Student: The target is a PIN domain protein: MYLIDTNIFLEVLLDQERSAECQELLETLQDREVLFYVSSFTIHSIEVILERNELYEPLVDFLYDIHKTKGLKRFDTDTLEEMEAIKLAQKSSLDCDDAIQYYICKTYNFKIVSFDNHFDSTDVERIEPKDVFTPPAPFSSC
The starting binder is a nanobody: QVQLQESGGGLVQAGGSLRLSCAASGNILSYPLMGWYRQAPGKEREFVAAISLTGKTNYADSVKGRFTISRDNAKNTVYLQMNSLKPEDTAVYYCASGRGRYWGQGTQVTVSS

A model of the two together, with the target as the first chain:
Amino acid sequence: MYLIDTNIFLEVLLDQERSAECQELLETLQDREVLFYVSSFTIHSIEVILERNELYEPLVDFLYDIHKTKGLKRFDTDTLEEMEAIKLAQKSSLDCDDAIQYYICKTYNFKIVSFDNHFDSTDVERIEPKDVFTPPAPFSSC
Amino acid sequence: QVQLQESGGGLVQAGGSLRLSCAASGNILSYPLMGWYRQAPGKEREFVAAISLTGKTNYADSVKGRFTISRDNAKNTVYLQMNSLKPEDTAVYYCASGRGRYWGQGTQVTVSS
């Protein structure tokens, strides 16, 4: 199970340097069983960022398309879960935004798909989009 | 998925103008970057122009100053305004998205001398 971090969606929506590998991953979610999650925190972060870029129509389309994506499910945290996330962050170097993502991954045993190397200092496994469907190379390690 | 529908091709005299349209539908994550390629008979498909959701543009050198790409995000439609057309611009013009991952059917542009 994977949690998709905010920067993966923004790479595509804002056409950033690593957009192509992020787009390849996100397109595969339409035809798969639920294997991926997106937190409500990520959804709200994208809403703020797209609004600041005056991309109101693309934001509406994004929300609709996330709703329709079979391989992607929204993960909501309640107030008590977010309280626990903040308590966990105080024991690490994570800020509050990363704390919610970390809490979800830690509690539900998810890997995080992210370019943010701050997760590398934690016990949550970080993976990049290109590596999600590329299994470990057993022949190269032999 | 994404579907791309081109329109606006045709026959035009050299020095004339033509406006191509491409309407996109499907998942917006599949067409944040949209653009145009063209293919003349017996030649490879070549890049013409692209535009992002934020309005950043890129043009092939052969069309800079003559062609203008624009985008209407409310309609998910990209336009190519082609001015000062030359016979060498004669080609099938393809709408593309996802850095060439999705293609339209193409529309013929013919520039007569």
């Amino acid at each position: 199970m994977y949690l998709i971090d905010t920067n993966i969606f923004l790479e595509v929506l804002l056409d950033q340097e690593r957009s192509a590998e992020c787009q390849e991953l996100l397109e595969t979610l339409q035809d798969r069983e639920v294997l991926f999650y997106v937190s409500s925190f990520t959804i709200h972060s994208i809403e703020v960022i797209l609004e600041r870029n005056e991309l109101y129509e693309p934001l509406v389309d994004f929300l609709y398309d996330i709703h329709k994506t079979k391989g992607l499910k929204r993960f909501d945290t309640d107030t008590l879960e977010e309280m626990e996330a903040i308590k966990l962050a105080q024991k690490s170097s994570l800020d509050c935004d990363d704390a919610i993502q970390y809490y979800i991954c830690k509690t539900y045993n998810f890997k995080i798909v992210s370019f943010d190397n701050h997760f590398d200092s934690t016990d949550v496994e970080r993976i990049e989009p290109k590596d999600v469907f590329t299994p470990p190379a057993p022949f190269s390690s032999c | 998925q994404v579907q791309l529908q081109e329109s606006g091709g045709g026959l035009v005299q050299a020095g004339g103008s033509l406006r191509l349209s491409c309407a996109a539908s499907g998942n917006i994550l599949s067409y944040p970057l949209m653009g145009w390629y063209r293919q003349a008979p017996g030649k490879e498909r070549e890049f013409v122009a692209a535009i992002s959701l934020t309005g950043k543009t890129n043009y092939a050198d052969s069309v800079k100053g003559r062609f203008t790409i624009s985008r209407d995000n409310a309609k998910n439609t990209v336009y190519l305004q082609m001015n000062s057309l030359k016979p060498e611009d004669t080609a099938v013009y393809y709408c593309a998205s996802g850095r060439g991952r999705y293609w339209g059917q193409g529309t013929q542009v013919t520039v007569s001398s």
Where do they meet?

Tutor: On a mostly helical site, where the target's hydrophobic Val12, Leu13, Leu26, Pro58 and Phe62 lie alongside acidic Asp15, Glu27, Asp61 and Asp65. The binder's CDR1 loop covers the hydrophobic patch, while CDR3 reaches target Asp15 and Glu27. Numbering is sequential along each chain, with no antibody scheme. All structures and outcomes here are computed, not measured.

Student: Suppose I claim that Tyr102Ile and the starting design bind about equally. True or false?

Tutor: False; the variant is predicted to bind worse. Binder Tyr102, in CDR3, rests against target Glu27 and hydrogen-bonds to it. Isoleucine cannot make that bond, which may explain the loss, though the variant has no reliable placement. The starting design remains the running best.

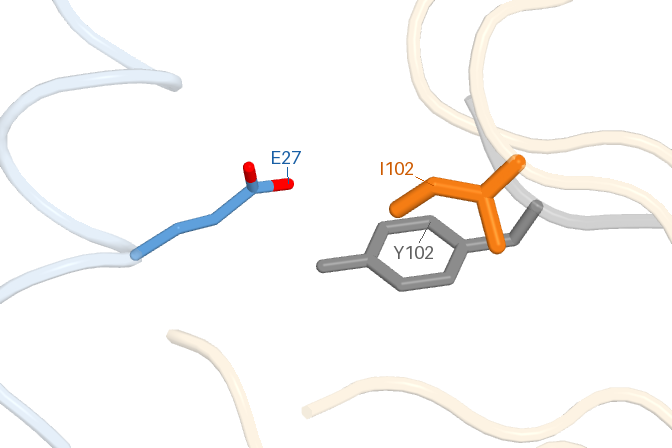
Tyr102Ile beside target Glu27, with the old side chain gray, the new one orange and the target blue. Throughout, dashed lines are the polar contacts of just the one model drawn; a bond that most other predictions lack is treated as absent in the text.

Student: If Gly26Ile + Ile28Val + Tyr31Phe + Pro32Ile went in, would the complex be more or less stable?

Tutor: Less stable, by prediction, so the set is dropped. In CDR1, Ile28 lies against target Pro58, Asp61 and Phe62, and Pro32 against target Val12; the other two hardly reach the target. Valine might fill less of the patch, but the new arrangement is uncertain and no mutation can be singled out.

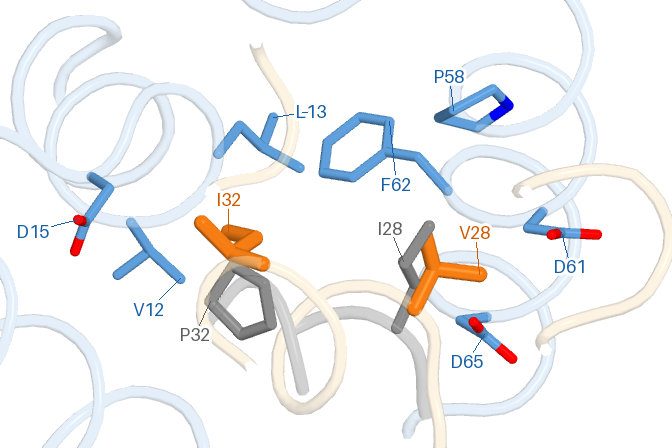
Ile28Val and Pro32Ile laid onto the earlier pose, near target Val12, Pro58 and Phe62.

Student: Can I order Ile28Tyr + Leu29Phe + Arg99Met + Arg101Leu without worrying about losing binding?

Tutor: No, binding is expected to drop. CDR1's Leu29 nestles among target Val12, Leu13, Leu26 and Phe62, while CDR3's Arg99 and Arg101 form salt bridges with target Asp15 and Glu27. Losing both charges or crowding CDR1 with rings could be responsible; no dependable structure settles it. The starting design stays.

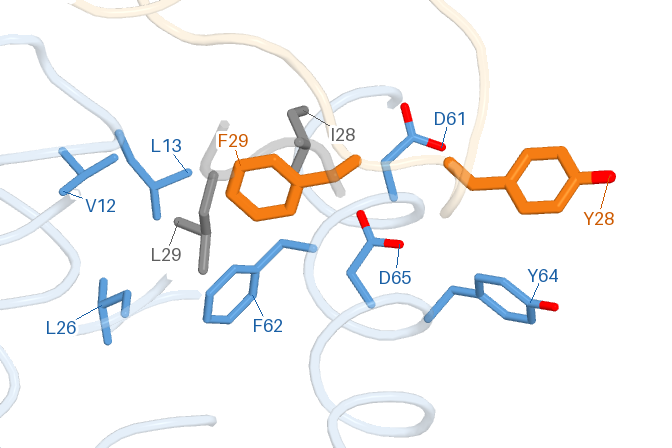
Leu29Phe and Ile28Tyr laid onto the earlier pose, near target Leu13, Leu26 and Phe62.

Student: Evaluate Lys56Leu against the running best.

Tutor: It is predicted to underperform and is set aside. Binder Lys56, in CDR2, has no lasting contact with the target, and the variant's position is unclear, so contacts don't explain this result.

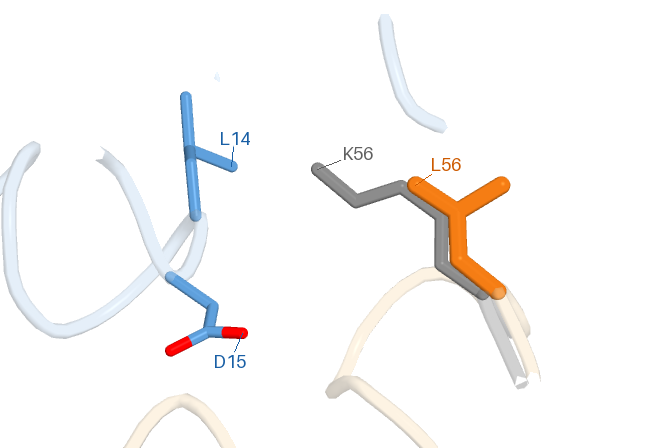
Lys56Leu laid onto the earlier pose, with target Leu14 and Asp15.

Student: Does Gly98His lose or gain affinity?

Tutor: It loses predicted affinity, so glycine stays. Gly98, in CDR3, just grazes target Gln23. A ring may not fit there, or the loop may need glycine's flexibility, but without a trustworthy pose both are guesses.

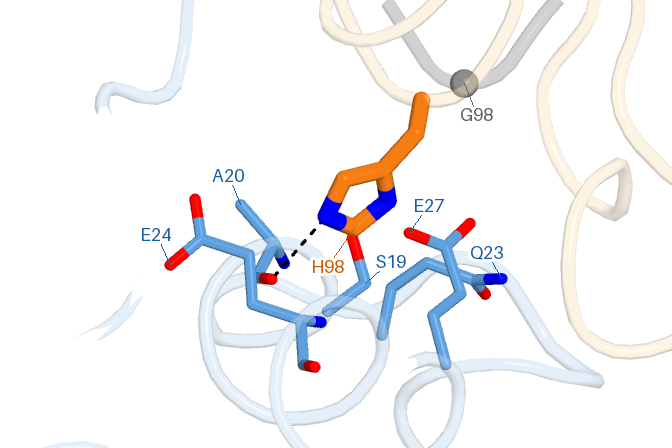
Gly98His near target Ala20, Gln23 and Glu27.

Student: Identify the impact of Pro32Val on binding strength.

Tutor: Computed binding strength increases, making this the running best. In CDR1, proline touches target Val12; valine reaches both Val12 and Leu13. Its small branched side chain seems to cover the hydrophobic patch better. The earlier isoleucine here came with other mutations, so it offers no clean comparison.

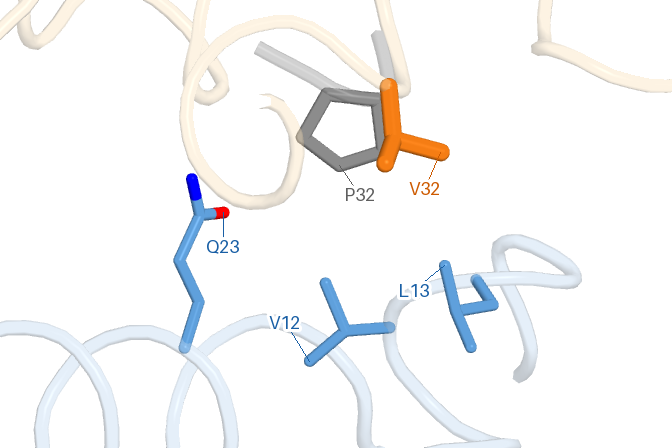
Pro32Val with target Val12, Leu13 and Gln23.

Student: True or false: adding Asn27His + Ile28Arg + Leu33His + Arg101Asn leaves binding about equal?

Tutor: False; predicted binding is far worse, and we keep Pro32Val alone. In CDR1, Asn27 touches target Asp65, Leu33 touches target Asp15, and Ile28 sits on the hydrophobic patch. This step puts a charge at that last position and removes the salt bridge from binder Arg101 to target Glu27. Either could hurt, though the variant cannot be placed with confidence.

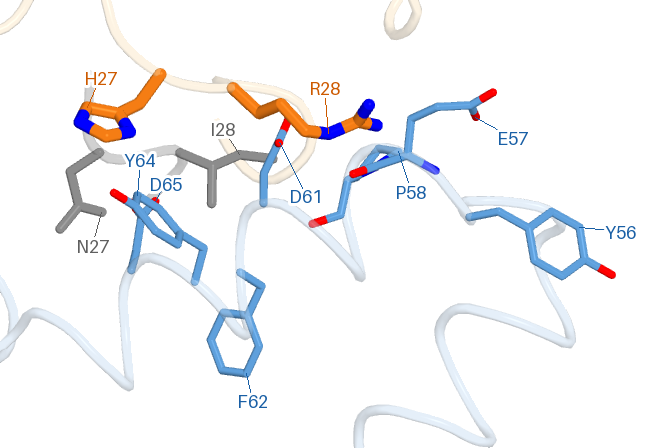
Ile28Arg and Asn27His laid onto the earlier pose, near target Asp61, Phe62 and Asp65.

Student: Would Ile28Thr + Leu33Gln + Ser52Thr + Leu53Trp make the complex more or less stable?

Tutor: Much less stable in the prediction, so none is kept. Binder Leu33 and, faintly, Ser52 meet target Asp15, while CDR2's Leu53 leans on target Leu55 and Pro58. Tryptophan may be too bulky there, and threonine too polar to replace binder Ile28. No clear binding arrangement emerges to test either idea.

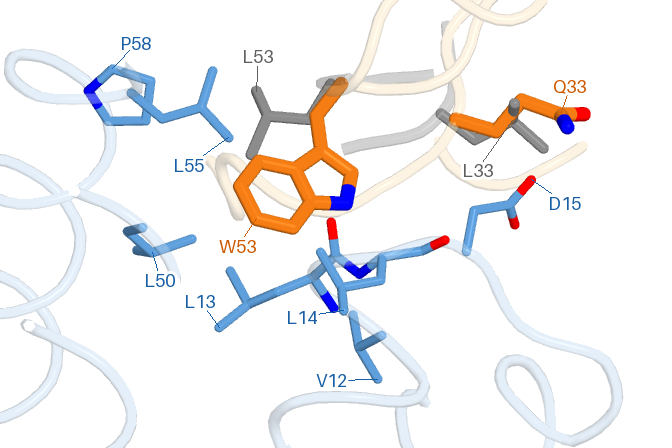
Leu53Trp and Leu33Gln laid onto the earlier pose, near target Asp15, Leu55 and Pro58.

Student: Can I order Ser30Phe without risking binding?

Tutor: Yes, binding is predicted to improve, and it joins Pro32Val in the running best. This CDR1 serine hydrogen-bonds to target Glu27; phenylalanine instead spreads across target Gln23, Leu26, Glu27 and Gln30. Even polar side chains have carbon stretches a ring can cover, which plausibly outweighs the lost bond. A backbone hydrogen bond to target Gln23 also passes from binder Leu29 to Gly98.

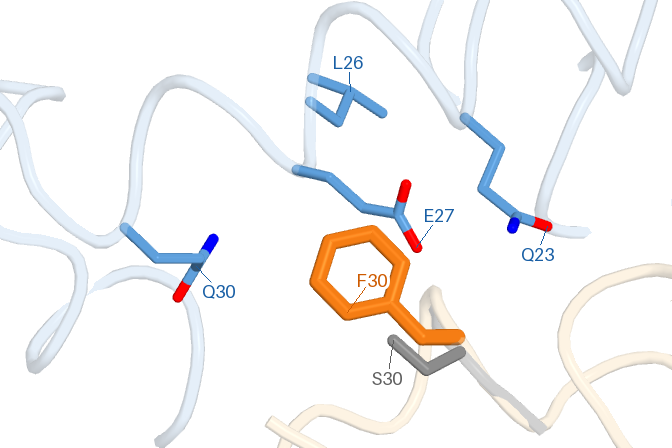
Ser30Phe with target Gln23, Leu26, Glu27 and Gln30.

Student: How does Tyr102Arg compare with the running best?

Tutor: It is expected to underperform, so tyrosine stays. Arginine makes a salt bridge with target Glu27, replacing tyrosine's hydrogen bond and close packing. Elsewhere, binder Asn27 and Gly98 lose hydrogen bonds to target Gln30 and Gln23, and binder Arg99 leaves target Ala20. Matching charges apparently doesn't repay those losses.

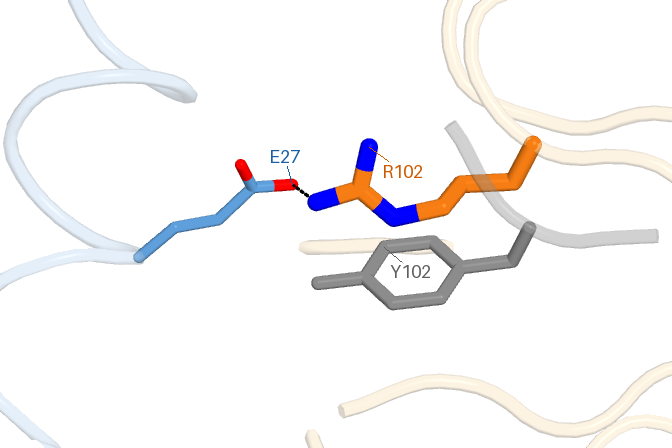
Tyr102Arg beside target Glu27.

Student: Tell me whether Tyr102Asn loses or gains affinity.

Tutor: Modelled affinity falls, and the running best stands. The shorter asparagine keeps no regular contact with the target, including Glu27, and the same contacts elsewhere disappear. Taken with isoleucine and arginine, this suggests that tyrosine's combination of ring, reach and hydroxyl suits the position.

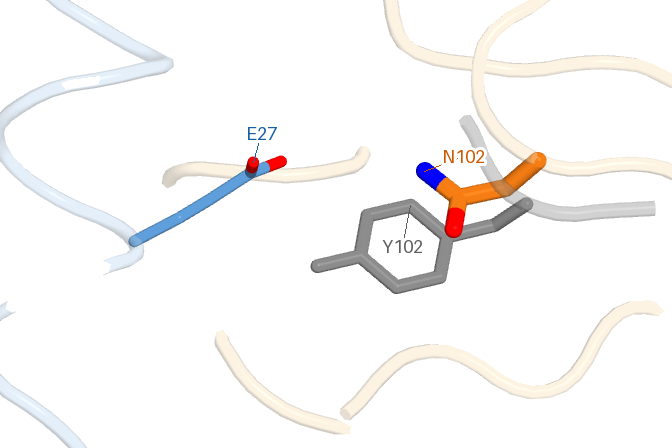
Tyr102Asn beside target Glu27.

Student: What does Gly26Lys + Leu29Ser + Phe30Lys + Thr54Lys do to binding strength?

Tutor: Predicted strength decreases sharply, so the set is discarded. Binder Gly26 and CDR2's Thr54 only skim the target, but binder Leu29 and Phe30 cover the surface around target Leu26. The variant has no credible pose. Stripping those hydrophobic side chains probably costs more than lysines can recover near the target's acids, though the effects aren't separated.

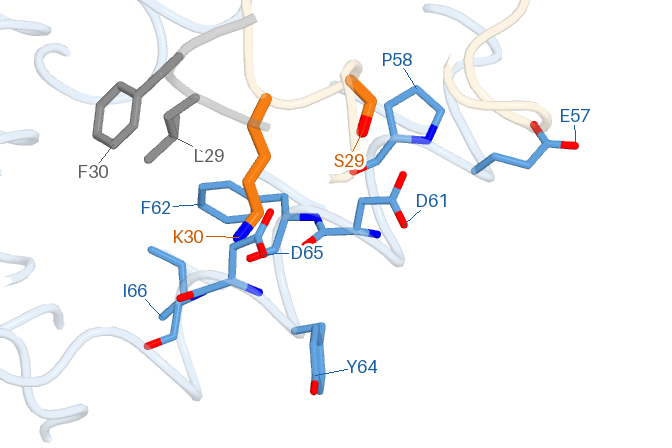
Phe30Lys and Leu29Ser laid onto the earlier pose, with target Asp61, Phe62 and Asp65.

Student: My claim is that Tyr31Arg and the running best bind about equally. True or false?

Tutor: False; it is predicted to bind better and is carried forward. In CDR1, Tyr31 only brushes target Asp61, whereas arginine forms a salt bridge with it. That pairing seems to outweigh the losses: binder Ile28's contact with target Pro58, and hydrogen bonds from binder Asn27 and Asn76 to target Gln30 and Asp61.

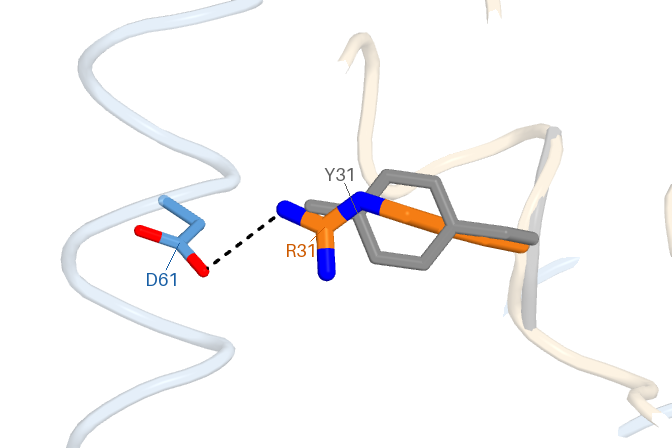
Tyr31Arg beside target Asp61.

Student: With Ile28Phe + Leu33Thr + Ser52Arg + Arg99His added, is the complex more or less stable?

Tutor: More stable, as modelled, and this becomes the running best. Binder Phe28 keeps isoleucine's contacts with target Asp61, Phe62 and Asp65 and adds Leu13 and Pro58. Target Asp15 gains a hydrogen bond from Thr33, where leucine merely rested against it, and a salt bridge from CDR2's Arg52, where serine scarcely reached. Binder His99 gives up arginine's bridge to Asp15, stays against target Ala20 and hydrogen-bonds to target Ser19.

Nearby, binder Asn27 trades contact with target Asp65 for a hydrogen bond to Gln30, while binder Leu29 leaves target Leu26 and gains a backbone bond to Asp65. Fuller hydrophobic cover and better partners for Asp15 may both help, but the credit belongs to the whole set.

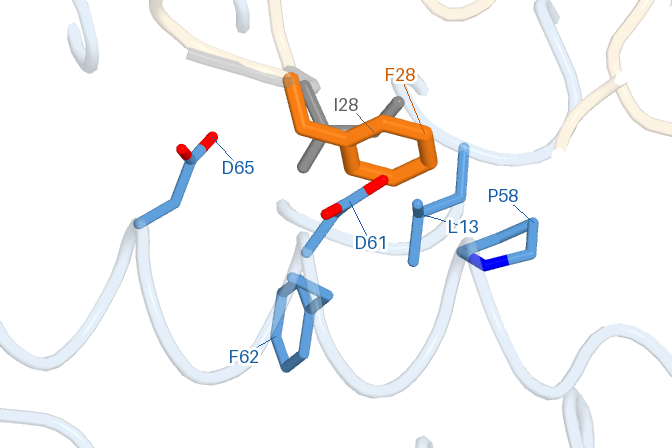
Ile28Phe with target Leu13, Pro58, Asp61, Phe62 and Asp65.

Student: Could I order Gly100Pro without losing binding?

Tutor: Yes, predicted binding holds about steady, so the running best is unchanged. Neither residue at this CDR3 position engages the target consistently. Binder Gly98 loses its backbone hydrogen bond to target Gln23, apparently at little net cost.

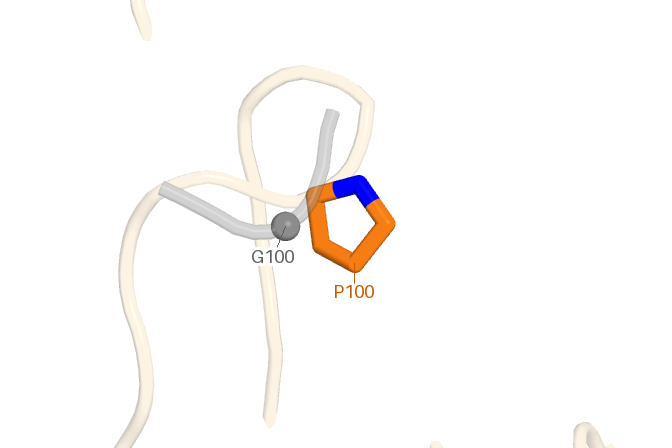
Gly100Pro, with no target residue close enough to be drawn.

Student: Which design is best overall?

Tutor: The one carrying Ile28Phe + Ser30Phe + Tyr31Arg + Pro32Val + Leu33Thr + Ser52Arg + Arg99His. It is predicted to bind far better than the starting design, with a confidently modelled interface.

Its sequence is: QVQLQESGGGLVQAGGSLRLSCAASGNFLFRVTMGWYRQAPGKEREFVAAIRLTGKTNYADSVKGRFTISRDNAKNTVYLQMNSLKPEDTAVYYCASGHGRYWGQGTQVTVSS

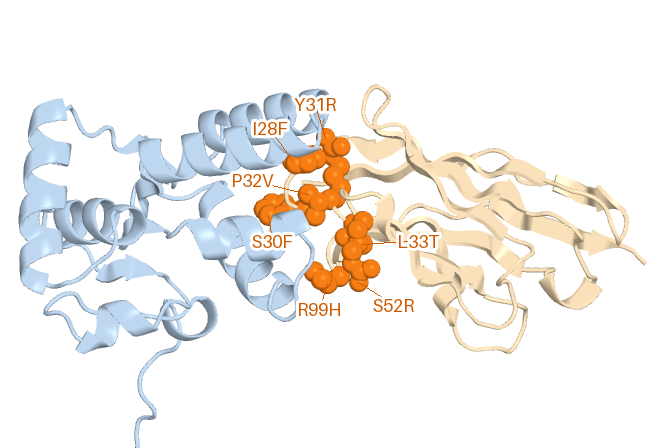
The whole final complex, with the target pale blue, the binder pale orange and the side chains that differ from the start as orange spheres.

Student: What does this target want from a binder?

Tutor: The predictions favor a hydrophobic CDR1: Phe28, Leu29 and Val32 over the patch around target Leu13 and Phe62, and aromatic Phe30 along the helix bearing target Leu26. CDR2's Leu53 extends that cover to target Leu55 and Pro58.

Around this core, they favor positive or hydrogen-bonding partners for the acids: binder Thr33 and Arg52 for target Asp15, and binder Arg101 and Tyr102 for target Glu27. Binder Arg31 helps when introduced, although its bridge to target Asp61 is not among the final design's contacts. Only Val32, Phe30 and Arg31 show gains as single mutations.

The predictions argue against replacing binder Tyr102, even with an opposite charge to Glu27, and against Gly98His or Lys56Leu. Also avoid making binder positions 28 and 29 small and polar or charged: every set that does so fares far worse, although other mutations may share the blame.